# Substitutions in a nanobody against a DUF222 protein

The starting design is a 126-residue nanobody that rests its CDR3 loop on a mostly helical surface of its target, a DUF222 domain-containing protein from Micrococcales.

Starting design: AVQLQASGGGFVQPGGSLRLSCAASGFTLFSPTMGWFRQAPGKEREFVSAIDGGSGTAYYADSVKGRFTISRDNSKNTVYLQMNSLRAEDTATYYCARAGGYAPRFYPEEVAYTVWGQGTQVTVSS

Target: MQNEHRTQPAEVLNPEAGMYRITADPDLLAACERAIDATYAEHPYYAARFAERGRSFSTTDSGWLVHTSGQGVEHATEQIAWLSRVLASRGMPTVLLEHHLGLLADEVRAVPGNDDRANVLSQVAQQMTTQRTAVIDARSTARLERDFDEATAAEPDRVARIGLLIVSAVADEVRGLVNVETSLRTWVADPARFSCAWIDAVDTCSKAARAAVRTA

Numbering runs sequentially along each chain, not by an antibody scheme. Binder F106 lies against target W82, L83, V86, L87 and R90, while binder R105 pairs with target D61. The backbones of binder G100 and A112 hydrogen-bond to target Q79 and W82, respectively.

Every structure and effect on binding here comes from computation, not experiment. Each step alters the template, the best design so far, and is compared with it.

## Step 1: R105->I

Binder R105, in CDR3, lies against target F57 and forms a salt bridge with target D61, though it sits near the target's like-charged R90. Does isoleucine help or hurt?

Prediction: It hurts. The variant has no reliable placement, and the template stays. Isoleucine cannot pair with aspartate, which probably outweighs any relief from repulsion.

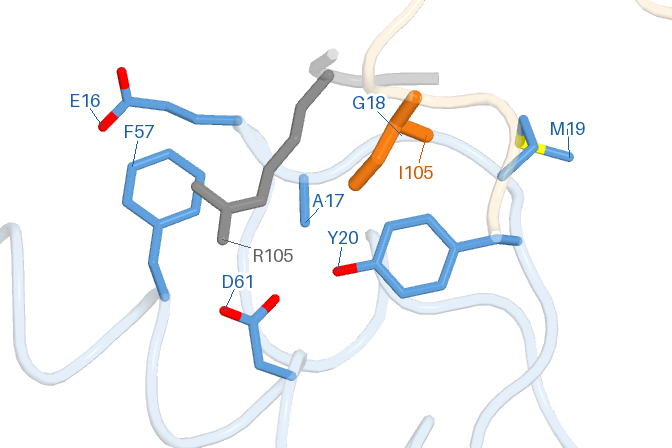
R105->I overlaid on the earlier pose near target F57 and D61, with the old side chain gray, the new one orange and target residues blue. Each close-up shows one of several predicted models, with close polar atoms joined by dashes; the description keeps to bonds found in a majority of the models.

## Step 2: R105->G and E109->D

Glycine removes the side chain that meets target F57 and D61, while aspartate shortens CDR3's E109, which grazes target R90. Is the pair likely to strengthen binding?

Prediction: No, it probably weakens it. The binder's position becomes uncertain, and neither substitution is kept. Losing the arginine is the likelier cause, given step 1.

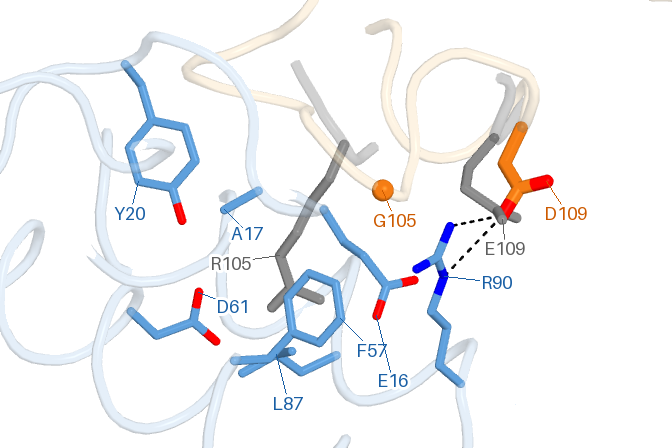
R105->G and E109->D with target F57, D61 and R90.

## Step 3: Y102->R and P104->G

In CDR3, Y102 touches target Q79 and P104 touches target Y20. Do arginine and glycine here render the binder less effective?

Prediction: No, more effective. Both enter the template. Binder R102 lies against target Y20, W64 and W82 and pairs with D61, while binder G104 makes a backbone-to-backbone hydrogen bond with target M19. Binder Y107 gains contact with target W82, although binder G100 and A103 lose their contacts. A more flexible loop may let position 102 reach the aromatic patch, but neither substitution can be credited alone.

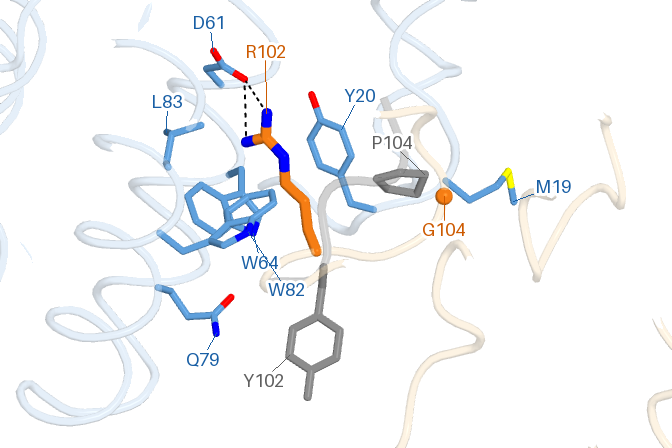
Y102->R and P104->G with target M19, Y20, D61, W64 and W82.

## Step 4: P108->Y

CDR3's P108 has no consistent contact with the target. True or false: tyrosine would boost the binder's affinity.

Prediction: True, affinity goes up. Y108 is kept, and it hydrogen-bonds to target R90, a plausible reason for the gain since proline has no polar side chain to offer. Binder G100 also regains its bond to target Q79, binder R105 makes a backbone bond with target A17, and binder F106 touches target L83. Binder Y107 and E109 lose packing contacts.

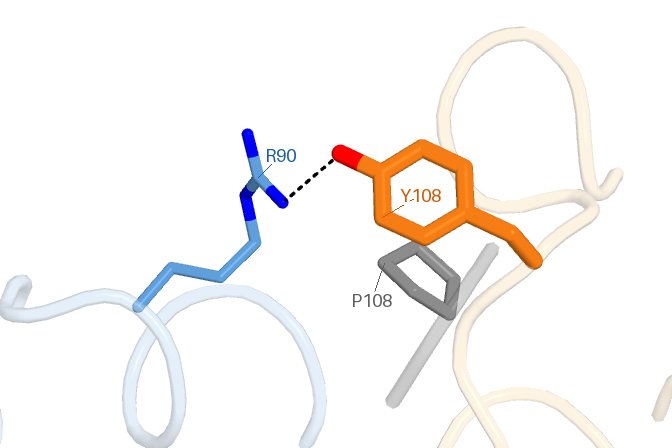
P108->Y with target R90.

## Step 5: S55->T and R105->G

CDR2's S55 rests on target M19, while binder R105 engages target A17, F57 and D61. Does this pair of substitutions help or hurt?

Prediction: It hurts badly, and the template stays. Binder T55 still meets target M19, but G105 only brushes target R90, and binder F106 leaves target L83. The lost salt bridge probably matters most, though threonine is not tested alone.

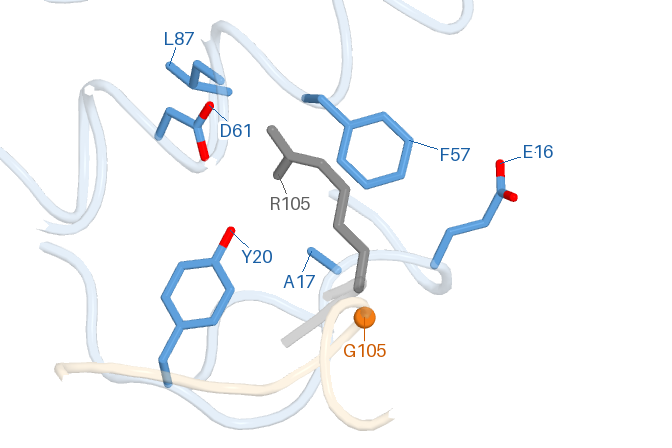
R105->G with target A17, F57 and D61.

## Step 6: R102->G

CDR3's R102 covers target Y20, W64 and W82 and pairs with target D61. Is glycine likely to strengthen binding?

Prediction: No, it probably weakens it greatly. No dependable pose emerges, and the template is unchanged. Without a side chain here, the aromatic patch presumably goes unfilled.

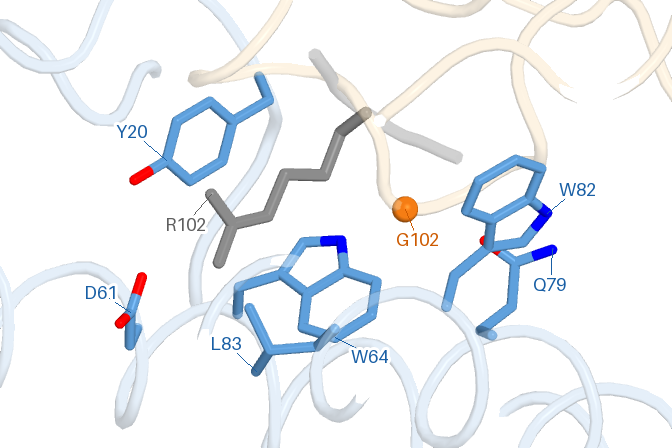
R102->G with target Y20, D61, W64 and W82.

## Step 7: E109->D

In the current template, CDR3's E109 forms a salt bridge with target R90. Does the shorter aspartate render the binder less effective?

Prediction: No, more effective. D109 preserves the bridge and is carried forward. Binder R105 no longer sits close to target R90, so reduced repulsion may explain the gain. This substitution also appears in step 2, a reminder that a pair's result need not apply to each member.

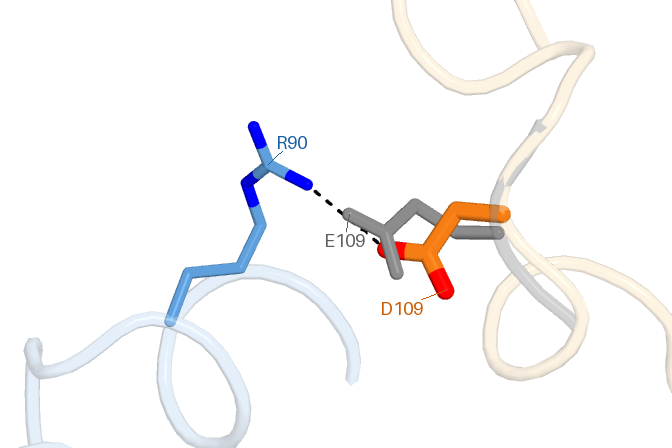
E109->D with target R90.

## Step 8: R105->K

Binder R105 bonds to the backbone of target A17, leans on F57 and pairs with D61. True or false: lysine, also positive, would boost affinity.

Prediction: False; affinity drops sharply, so arginine stays. K105 still touches target F57 but loses the other two contacts and approaches the target's positive R53. Charge alone seems insufficient: arginine's reach and broad guanidinium group may be what suits target D61.

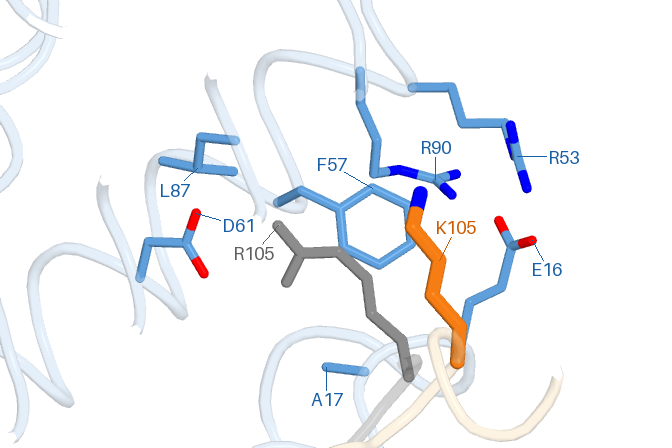
R105->K with target R53, F57 and D61.

## Step 9: D52->W and V111->Q

CDR2's D52 grazes target M19. CDR3's V111 sits against target R85 and S89, with a backbone hydrogen bond to the former. Do tryptophan and glutamine help or hurt?

Prediction: They hurt considerably. The binder cannot be placed reliably, and both are discarded. Added bulk at 52, the loss of a compact nonpolar group at 111, or both could be responsible.

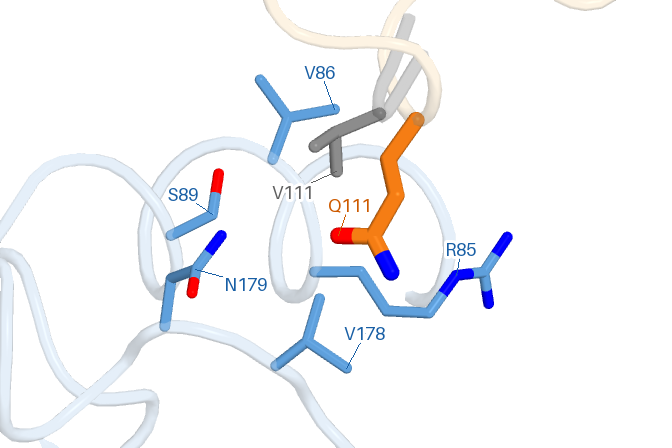
V111->Q with target R85, V86 and S89.

## Step 10: G104->M

CDR3's G104 now only skims target A17, G18 and Y20. Is methionine likely to strengthen binding?

Prediction: No, it probably weakens it a great deal, and glycine stays. M104 reaches target Y20, D61, W64, W82 and L83, but binder R102 loses target Y20 and its salt bridge, and binder G100 loses its hydrogen bond. Methionine appears to compete with position 102 for the same site.

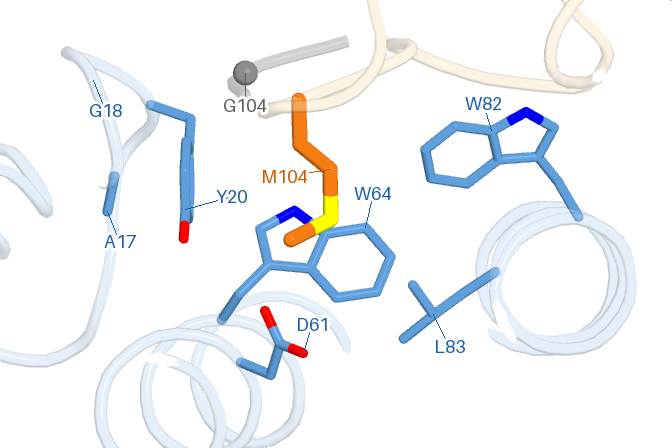
G104->M with target Y20, D61, W64, W82 and L83.

## Step 11: R102->Y

Binder R102 contacts target Y20, W64 and W82 and pairs with target D61. Does returning to tyrosine render the binder less effective?

Prediction: No, more effective. Y102 joins the template. It keeps the aromatic contacts, adds target L83 and hydrogen-bonds to target D61. A ring with a polar tip plausibly fits this largely nonpolar site better. The starting tyrosine touches target Q79 instead, so the surrounding loop, perhaps through G104, seems to decide where it lands.

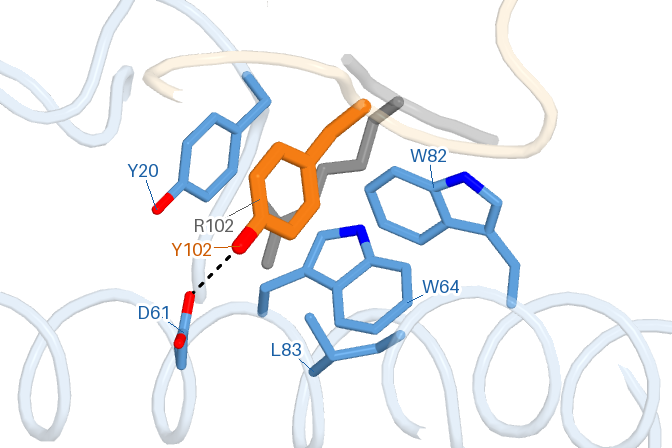
R102->Y with target Y20, D61, W64, W82 and L83.

## Step 12: S55->G

CDR2's S55 lies against target M19. True or false: glycine would boost affinity.

Prediction: False; affinity stays about level, and the template keeps serine. G55 makes only glancing contact with target M19, suggesting that the serine side chain contributes little.

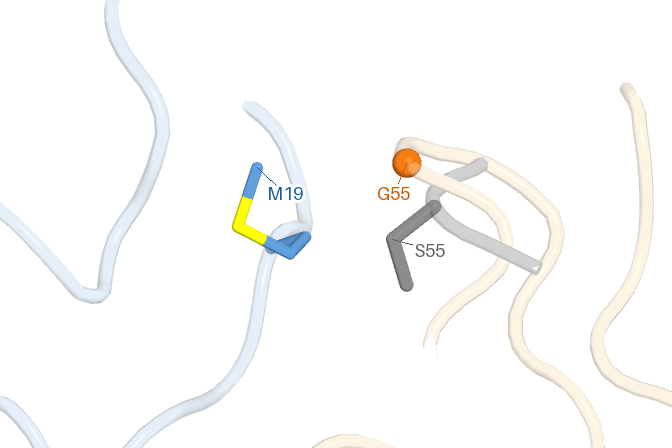
S55->G with target M19.

## Step 13: G101->V

CDR3's G101 lightly touches target Q79 and W82. Does valine help or hurt?

Prediction: It hurts severely, and glycine stays. With no trustworthy pose, contacts cannot explain the result. A branched side chain might crowd the target helix or distort the loop.

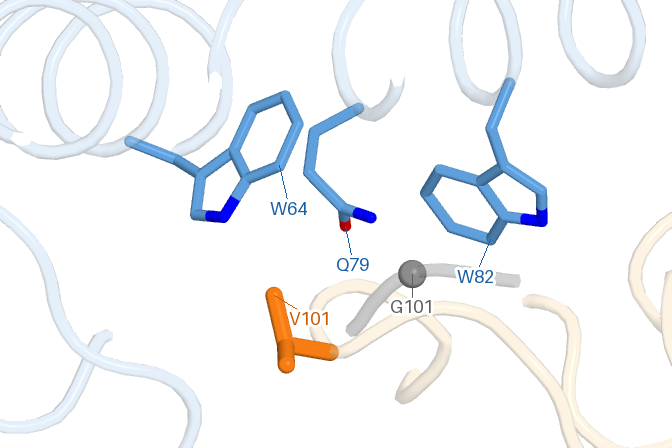
G101->V with target W64, Q79 and W82.

## Step 14: F30->G and R105->G

CDR1's F30 has no stable target contact, while binder R105 meets target F57 and D61. Is glycine at both positions likely to strengthen binding?

Prediction: No, it probably weakens it markedly. The pose is uncertain, and the template stands. Removing the arginine is again the likely cause, though a structural role for F30 cannot be excluded.

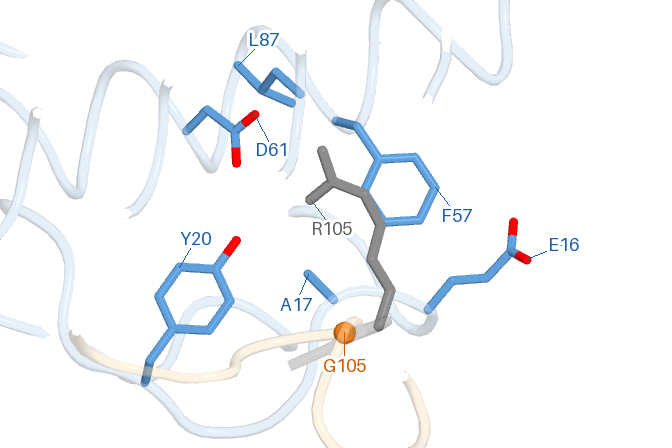
R105->G with target Y20, F57 and D61.

## What this target wants from a binder

The best design comes from step 11 and is predicted to bind far better than the start. It carries P104->G, P108->Y and E109->D, with position 102 back at tyrosine.

Final design: AVQLQASGGGFVQPGGSLRLSCAASGFTLFSPTMGWFRQAPGKEREFVSAIDGGSGTAYYADSVKGRFTISRDNSKNTVYLQMNSLRAEDTATYYCARAGGYAGRFYYDEVAYTVWGQGTQVTVSS

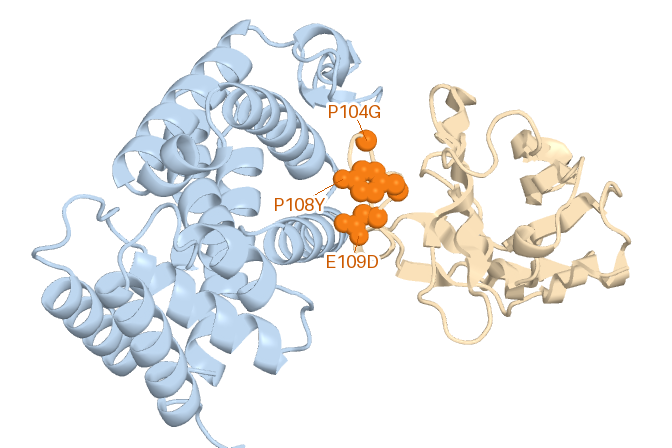
The final complex, with the target pale blue, the binder pale orange and side chains that differ from the start as orange spheres.

The predictions favor an interface carried by CDR3. At binder position 102 they prefer tyrosine, which meets target Y20, W64, W82 and L83 while bonding to D61. At 105 they prefer arginine, facing target F57 and D61. Target R90 suits a hydrogen-bonding tyrosine at binder 108 and a short acid at 109. Nonpolar binder F106 and V111 cover the helix around target V86, supported by backbone bonds from binder G100, V111 and A112.

The predictions also favor glycine at binder 101 and 104, where valine and methionine, respectively, are costly. They argue against stripping the side chain from 102, replacing R105 even with lysine, or combining tryptophan at 52 with glutamine at 111.